The target is the ethyl tert-butyl ether degradation protein EthD, from Sordariales: MASDTLTFLYPNDSQAGYDMDYLIDKHMPMIQSRWNRSGLTSWAVTNFTPDPEGMPPVYAFAANLIWDKKESLSEALGGGDLDSIVNDMTDFNKKKPIILVGDTVGKTL

The starting binder is a nanobody of 126 residues: QVQLVESGGGSVQAGGSLRLSCAASGNISGIYSVGWFRQAPGKEREGVAALITFLGDTYYADSVKGRFTVSLDNAKNTVYLQMNSLKPEDTALYYCAAANAIAFDLESLEKMADYWGQGTQVTVSA

Co-folded model of the target and the binder:
């Protein structure tokens, strides 16, 4: 199984707010710097919004990461940085993300 | 296609030990999270212990910390649950679960689990 994407899904935890400025200005650049050598080519962060009735989303935000080749993702996961990456964004009061491993099957420029 | 088969359940007196096994077969290369769940009669299913296959990180329900140990034997594609100092409240049907997702807690693993075993009964008498 060859995969080239990770999607971090961060639970919407009413007891723990996420520092979105830190996420964008510090956390994501740190991920890029650690995984650039393994072929990480891009990232995007999506902040999820309440439904039309005002109910909060199950997940607060997602970070999608894309590698240039499927072997490159496997190298990144095997490099040992994942624990530190997850812990940098979360402390003992925040839920850790669910990470979906995927394969890009379509995109546009 | 992944198949999970639990074994090792049985009856034991309080204070005793059991080791459960979960043998995985099929296309297991995409399995990143594996764990144990249990359900006692009249109760909701709850997480017990789990691990992340490529990291070896383990995590446990508070009620079993220090008594239960989850481990992985890569050569046999088998996940173990060593249960020590068993209590009557540990009586339950124990299930193995596995996911393609990487989950760092039991609630997330339960939600994302793609594969479940049929379960093995553990009965602890006073």
């Amino acid at each position: 199984m060859a995969s080239d994407t990770l999607t971090f899904l961060y639970p919407n935890d009413s007891q723990a707010g996420y520092d979105m400025d830190y996420l964008i200005d510090k956390h994501m650049p740190m991920i890029q710097s650690r995984w650039n050598r393994s072929g990480l080519t891009s990232w995007a962060v999506t902040n999820f919004t309440p439904d039309p009735e005002g109910m909060p989303p199950v997940y607060a935000f997602a970070a999608n990461l894309i590698w240039d080749k499927k072997e490159s993702l496997s190298e990144a996961l095997g490099g040992g940085d994942l624990d530190s990456i997850v812990n940098d964004m979360t402390d003992f009061n925040k839920k850790k993300p669910i990470i979906l491993v995927g394969d890009t099957v379509g995109k546009t420029l | 296609q992944v198949q999970l088969v639990e074994s090792g359940g049985g009856s034991v007196q309080a204070g005793g030990s059991l080791r459960l096994s979960c043998a995985a077969s099929g296309n297991i290369s995409g399995i990143y999270s594996v764990g144990w769940f249990r359900q006692a009669p009249g109760k909701e299913r709850e997480g017990v212990a789990a691990l992340i296959t490529f990291l070896g990180d383990t995590y446990y329900a508070d009620s079993v910390k220090g008594r239960f140990t989850v481990s992985l034997d890569n050569a046999k594609n088998t996940v173990y649950l060593q249960m020590n100092s068993l209590k009557p409240e540990d009586t339950a049907l124990y299930y193995c679960a596995a996911a393609n997702a990487i989950a760092f807690d039991l609630e997330s693993l339960e939600k994302m689990a793609d594969y479940w075993g049929q379960g093995t009964q553990v009965t602890v008498s006073a």

The site joins a helical patch of the target (Leu77, Leu82, Asp83, Val86) to a hydrophobic strand running from Ile98 to Val101, with Lys95 and Lys96 in the preceding loop. The binder's CDR2 faces the helical patch, while CDR3 lies along the strand and reaches the lysines. Numbering is sequential along each chain, not by an antibody scheme. Every structure and outcome here is a computer prediction, and none is a laboratory measurement.

The first round changes the binder's aspartate 57 to histidine and alanine 101 to valine. Asp57 sits near the like charge of the target's Asp83, and Ala101 grazes target Ile98, Ile99 and Leu100. The prediction flags a gain in affinity, and both mutations are kept. His57 packs and hydrogen bonds with Asp83, while the valine rests on Ile98 and Leu100. Relieved repulsion and added hydrophobic contact may both contribute.

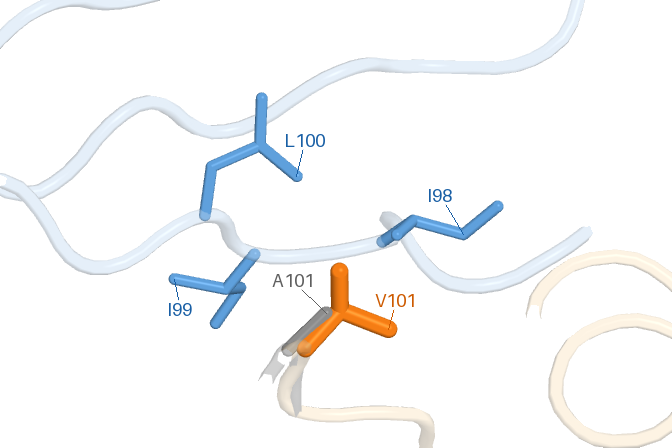
Alanine 101 to valine, with the old side chain gray, the new one orange and target Ile98, Ile99 and Leu100 blue. Each close-up shows one of several predicted models, with close polar atoms joined by dashes; the text follows the consensus of the predictions, so the two can differ.

The second round takes isoleucine 102 to phenylalanine and glutamate 107 to arginine. Ile102 packs on target Ile99 and Val101 and shares a backbone hydrogen bond with Ile99; Glu107 forms a salt bridge with target Lys95. So edited, the binder is expected to bind far less strongly, and the pair is dropped. No reliable pose emerges. The ring may crowd the strand, and arginine may repel the lysine.

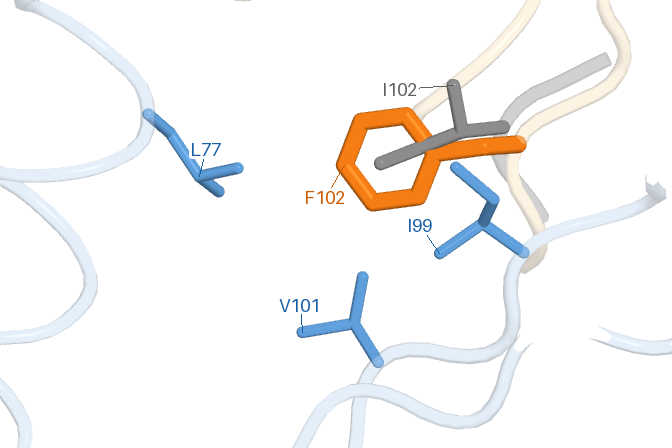
Isoleucine 102 to phenylalanine, overlaid on the earlier pose with target Leu77, Ile99 and Val101.

Next comes phenylalanine 104 to tyrosine, at a CDR3 ring lying against target Leu82, Val86, Lys96 and Ile99. Think of this as a predicted upgrade to binding; it joins the best design so far. Tyr104 gives up Leu82, keeps the other contacts and hydrogen bonds to target Asp83. The added hydroxyl probably suits a hydrophobic patch with a carboxylate at its rim.

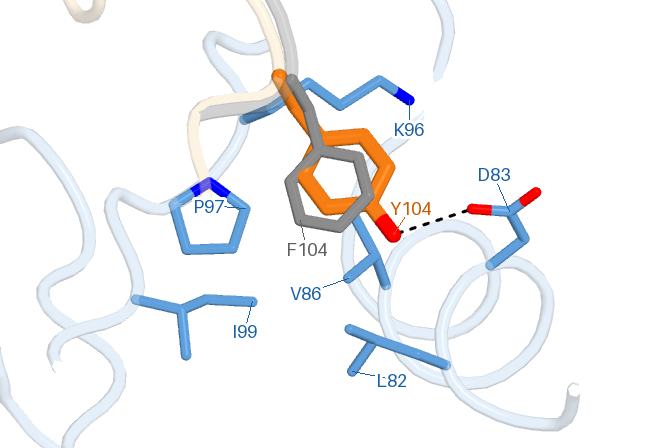
Phenylalanine 104 to tyrosine among target Leu82, Asp83, Val86, Lys96 and Ile99.

Round four combines tyrosine 32 to glutamate, leucine 55 to phenylalanine and serine 108 to aspartate. Tyr32, in CDR1, rests on target Met1 and Val101, Leu55 skims Gly80, Leu82 and Asp83, and Ser108 meets Ile98. The bottom line is much poorer predicted binding, and none is kept. The placement becomes uncertain, perhaps because two charges land where the target is nonpolar.

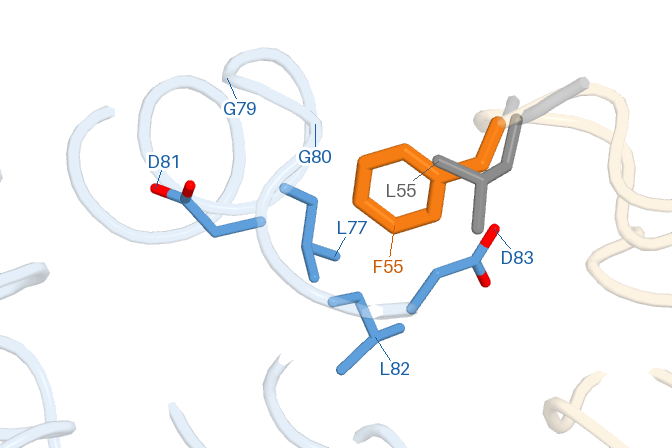
Leucine 55 to phenylalanine, overlaid on the earlier pose near target Gly80, Leu82 and Asp83.

Round five changes glycine 30 to serine, at a CDR1 position with no steady target contact. The model flags a large affinity loss, so glycine stays for this round. The serine finds no lasting partner either, yet the pose shifts. Contacts do not explain the result.

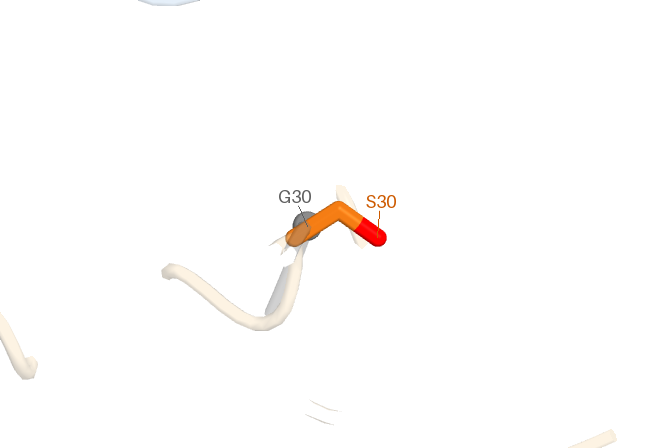
Glycine 30 to serine, with the old binder laid onto the new pose and no target residue close enough to draw.

Round six brings histidine 57 to tyrosine, tyrosine 104 to arginine and aspartate 105 to glutamine. His57 and Tyr104 both hydrogen bond to target Asp83, while Asp105 brushes Lys96. With these mutations the binder is predicted to hold far more weakly, and they are discarded. The model cannot settle on a pose. Arginine could in principle pair with Asp83, but may replace the ring's hydrophobic packing poorly.

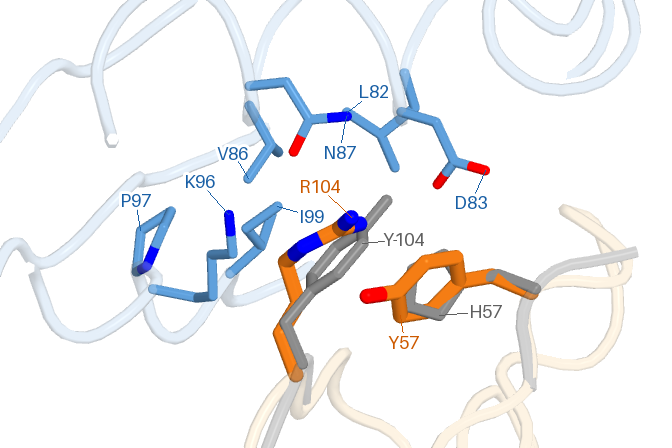
Tyrosine 104 to arginine and histidine 57 to tyrosine, overlaid on the earlier pose around target Asp83, Val86 and Lys96.

Round seven tests aspartate 105 to glycine alone, where the old side chain only just reaches target Lys96. This counts as a steep downgrade in modelled binding and is not adopted. No dependable pose remains. So light a contact hardly explains that; glycine may loosen CDR3, or the negative charge may matter near the lysines.

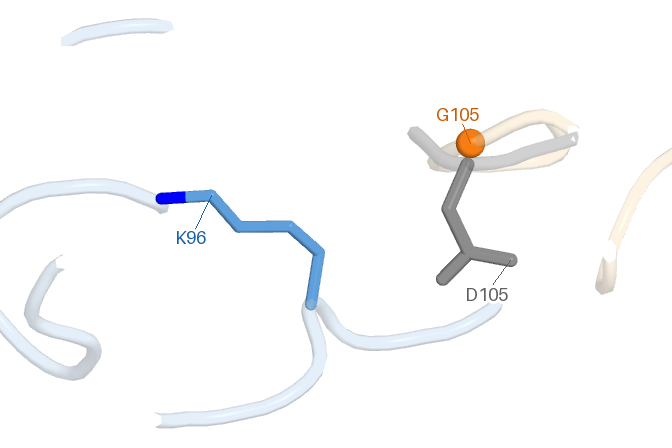
Aspartate 105 to glycine, overlaid on the earlier pose beside target Lys96.

In round eight, tyrosine 32 to arginine accompanies valine 101 to phenylalanine. Tyr32 covers target Met1 and Val101, and the binder's own Val101 touches target Ile98 and Leu100. The upshot is far poorer computed binding, and both are set aside. The docking is unresolved, possibly because the ring is too bulky for the strand or the charge ill suited to nonpolar neighbors.

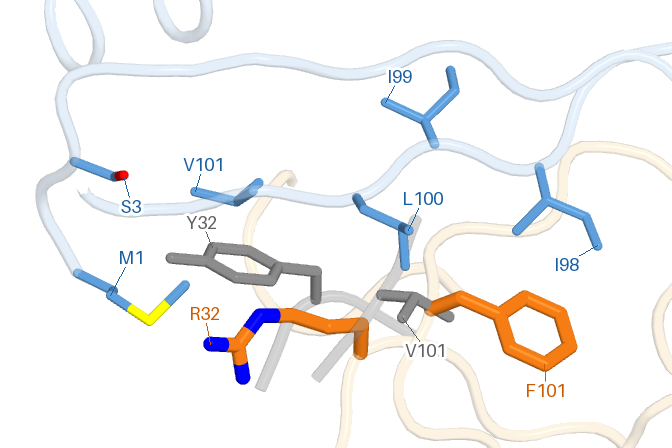
Valine 101 to phenylalanine and tyrosine 32 to arginine, with target Met1 and Ile98 through Val101.

Round nine makes the mutations phenylalanine 54 to methionine, histidine 57 to lysine and isoleucine 102 to valine. Phe54 lies on target Leu77 and Leu82, His57 bonds to Asp83, and Ile102 now spans Leu82, Ile99 and Val101. A large affinity loss is forecast, leaving the best design so far unchanged. There is no trustworthy pose. Losing a ring and shortening the isoleucine could cost more packing than a lysine near Asp83 repays.

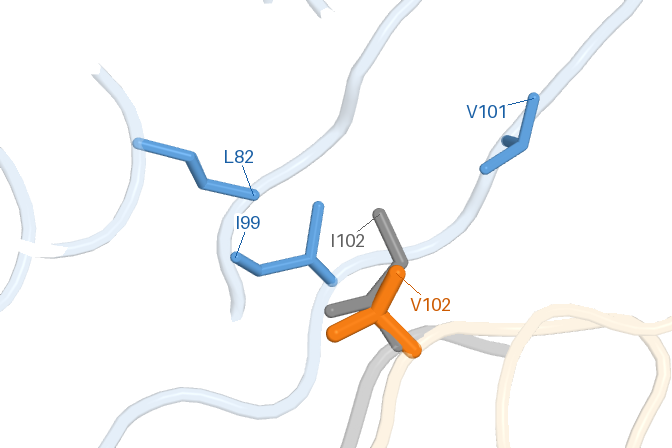
Isoleucine 102 to valine, overlaid on the earlier pose with target Leu82, Ile99 and Val101.

Round ten pairs isoleucine 102 to proline with glutamate 107 to valine, altering the backbone partner of target Ile99 and the salt bridge partner of Lys95. This binder is expected to bind much less strongly and is dropped. Its position cannot be assigned with confidence. Proline lacks an amide hydrogen and may disrupt pairing with the strand, while valine cannot form a salt bridge.

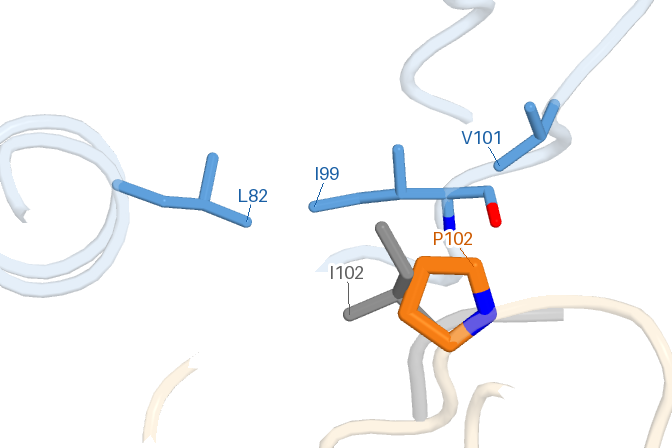
Isoleucine 102 to proline, overlaid on the earlier pose with target Leu82, Ile99 and Val101.

Round eleven introduces phenylalanine 54 to leucine, tyrosine 104 to phenylalanine and aspartate 105 to threonine. The old residues meet, respectively, target Leu77 and Leu82, the patch around Asp83, and the edge of Lys96. Think of the set as a major predicted downgrade, which is not retained. No convincing pose appears. Removing the hydroxyl undoes an earlier gain, though the other mutations may share responsibility.

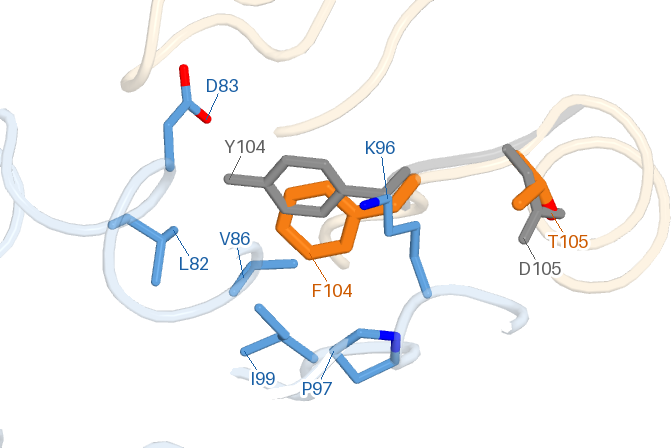
Tyrosine 104 to phenylalanine and aspartate 105 to threonine, overlaid on the earlier pose near target Asp83, Val86 and Lys96.

Round twelve combines glycine 30 to serine, alanine 103 to leucine and serine 108 to proline. Of the old residues, only Ser108 steadily touches the target, at Ile98. The bottom line is improved predicted binding, and all three are carried forward. Leu103 and Pro108 both pack on Ile98, which the binder's Val101 leaves, and Asp105 now packs on target Lys96 and hydrogen bonds to its backbone. Better cover of Ile98 and a stiffer loop are plausible reasons. Ser30 still has no steady contact; given its loss alone, its effect may depend on context.

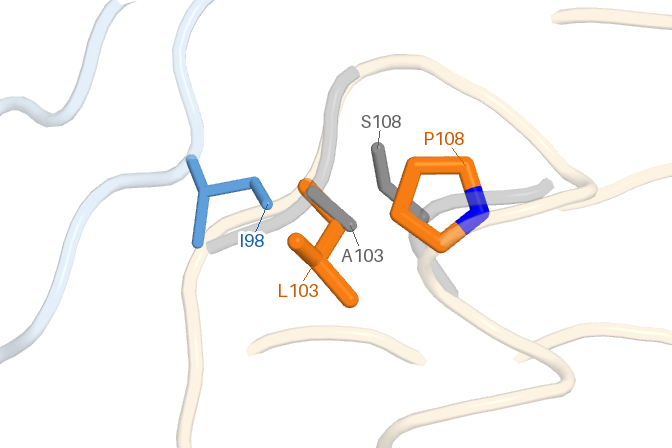
Serine 108 to proline and alanine 103 to leucine beside target Ile98.

Round thirteen tries histidine 57 to asparagine, isoleucine 102 to methionine and aspartate 105 to glutamine. By now His57 simply packs on target Asp83, Ile102 reaches Leu77, Leu82, Ile99 and Val101, and Asp105 holds Lys96. The prediction flags a large affinity loss, and the set is rejected. Asn57 hydrogen bonds to Asp83, Gln105 preserves the Lys96 contacts, and the binder's Val101 and Tyr104 regain Ile98 and Ile99. But Met102, despite keeping its backbone bond, misses target Leu82 and Val101, and Phe54 also leaves Leu82. Thinner packing there may outweigh the gains.

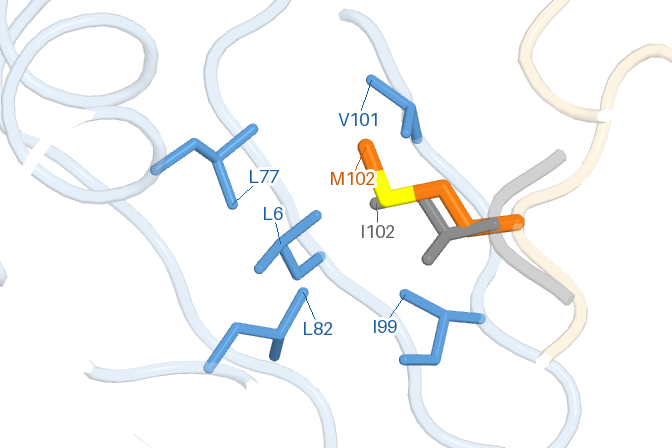
Isoleucine 102 to methionine among target Leu6, Leu77, Leu82, Ile99 and Val101.

Round fourteen changes tyrosine 32 to aspartate, histidine 57 to phenylalanine and glutamate 107 to threonine. Tyr32 rests on target Val101, His57 on Asp83, and Glu107 now only grazes Lys95. So altered, the binder is modelled as binding far less strongly and is abandoned. The pose is indeterminate. A charge facing valine and a nonpolar ring facing aspartate both look like mismatches.

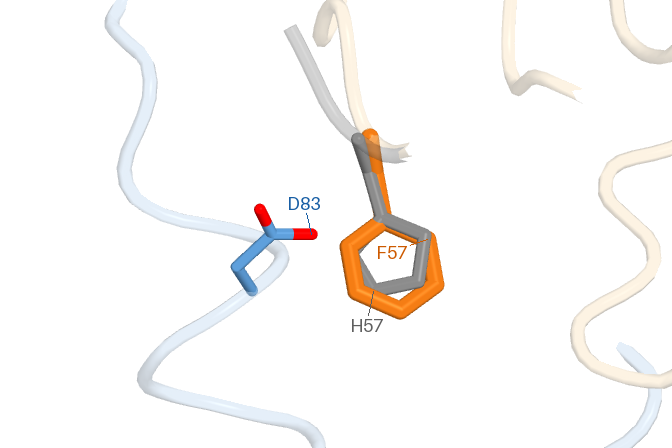
Histidine 57 to phenylalanine, overlaid on the earlier pose beside target Asp83.

Round fifteen takes phenylalanine 54 to tyrosine, leucine 103 to isoleucine and tyrosine 104 to histidine. Phe54 covers target Leu77 and Leu82, Leu103 covers Ile98, and Tyr104 bonds to Asp83 while touching Val86 and Lys96. These amount to a severe downgrade in predicted binding, and none stays. No firm pose results. The hydroxyl at 54 may lack a partner among leucines, and histidine may be too short to reach Asp83.

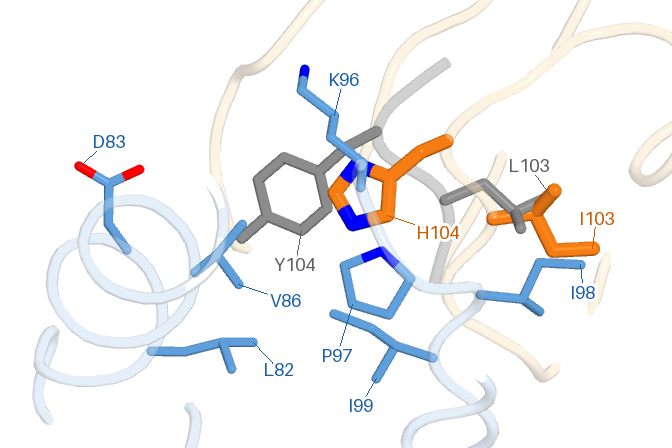
Tyrosine 104 to histidine and leucine 103 to isoleucine, with target Asp83, Val86, Lys96 and Ile98.

Round sixteen makes the mutations isoleucine 102 to phenylalanine and leucine 103 to phenylalanine. Ile102 sits between the target's leucines and its strand, and Leu103 lies on Ile98. The net result is much poorer expected binding, so both are dropped. The model finds no secure arrangement, suggesting that one or both rings fit badly despite being hydrophobic.

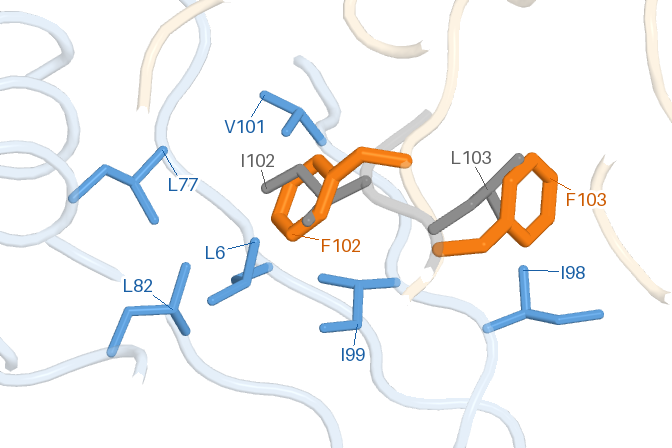
Isoleucine 102 and leucine 103 to phenylalanine, with target Leu77, Leu82, Ile98, Ile99 and Val101.

Round seventeen combines serine 29 to glutamate, tyrosine 32 to serine and phenylalanine 54 to leucine. Ser29 brushes target Met1, Tyr32 packs on Val101, and Phe54 on Leu77 and Leu82. A large affinity loss is predicted, and the set is discarded. Glu29 and Ser32 make no steady contact, and Leu54 only skims Leu77. In CDR3, Asp105 loses its hydrogen bond to target Lys96 and Pro108 leaves Ile98, so the two rings may help seat the whole binder.

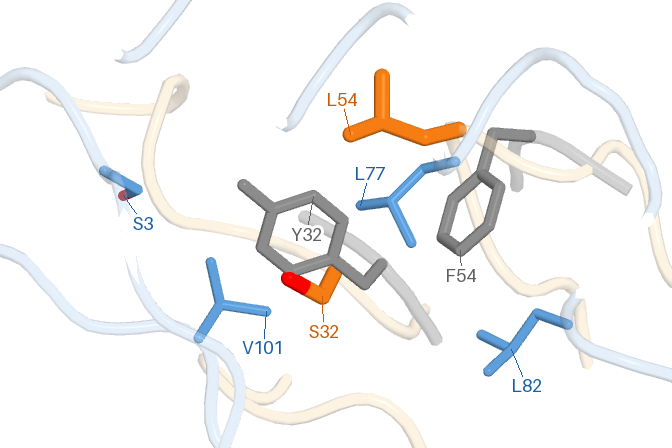
Phenylalanine 54 to leucine and tyrosine 32 to serine, with target Ser3, Leu77, Leu82 and Val101.

The best design overall comes from round twelve and carries Ser30, His57, Val101, Leu103, Tyr104 and Pro108. Its modelled interface is confident, and its predicted binding is far better than the start's.

Its sequence is: QVQLVESGGGSVQAGGSLRLSCAASGNISSIYSVGWFRQAPGKEREGVAALITFLGHTYYADSVKGRFTVSLDNAKNTVYLQMNSLKPEDTALYYCAAANVILYDLEPLEKMADYWGQGTQVTVSA

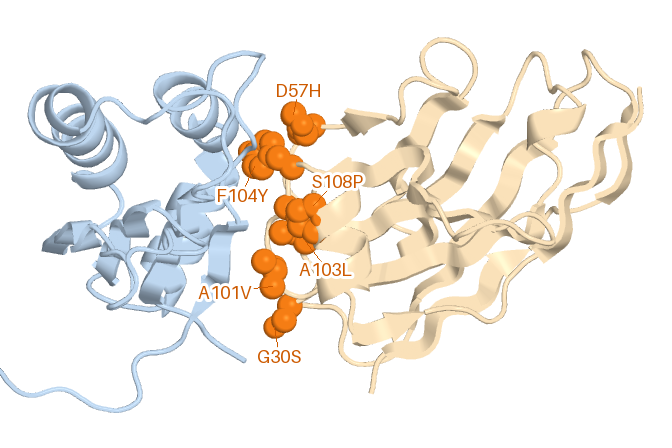
The final complex, with the target pale blue, the binder pale orange and side chains that differ from the start as orange spheres.

For this target, the predictions favor close hydrophobic packing with polar groups at its edges. At the center, the binder's Ile102 pairs with the backbone of target Ile99 and fills the space among Leu77, Leu82, Ile99 and Val101. Binder Phe54 and Leu55 cover the leucine patch, and Tyr32 covers target Val101. Along the strand, nonpolar side chains are favored: binder Val101 against Leu100, and Leu103, Pro108 and Met112 around Ile98. At the edges, the target's Asp83 is suited by histidine at 57 and tyrosine at 104, and its Lys96 by aspartate at 105.

The predictions argue against an acid facing Asp83, charges on the hydrophobic surface, new rings at 101 to 103, replacing Ile102 or the rings at 32 and 54, and glycine at 105. The preferences for tyrosine over phenylalanine at 104 and aspartate over glycine at 105 rest on single mutations; the others are inferred from combinations and are less certain.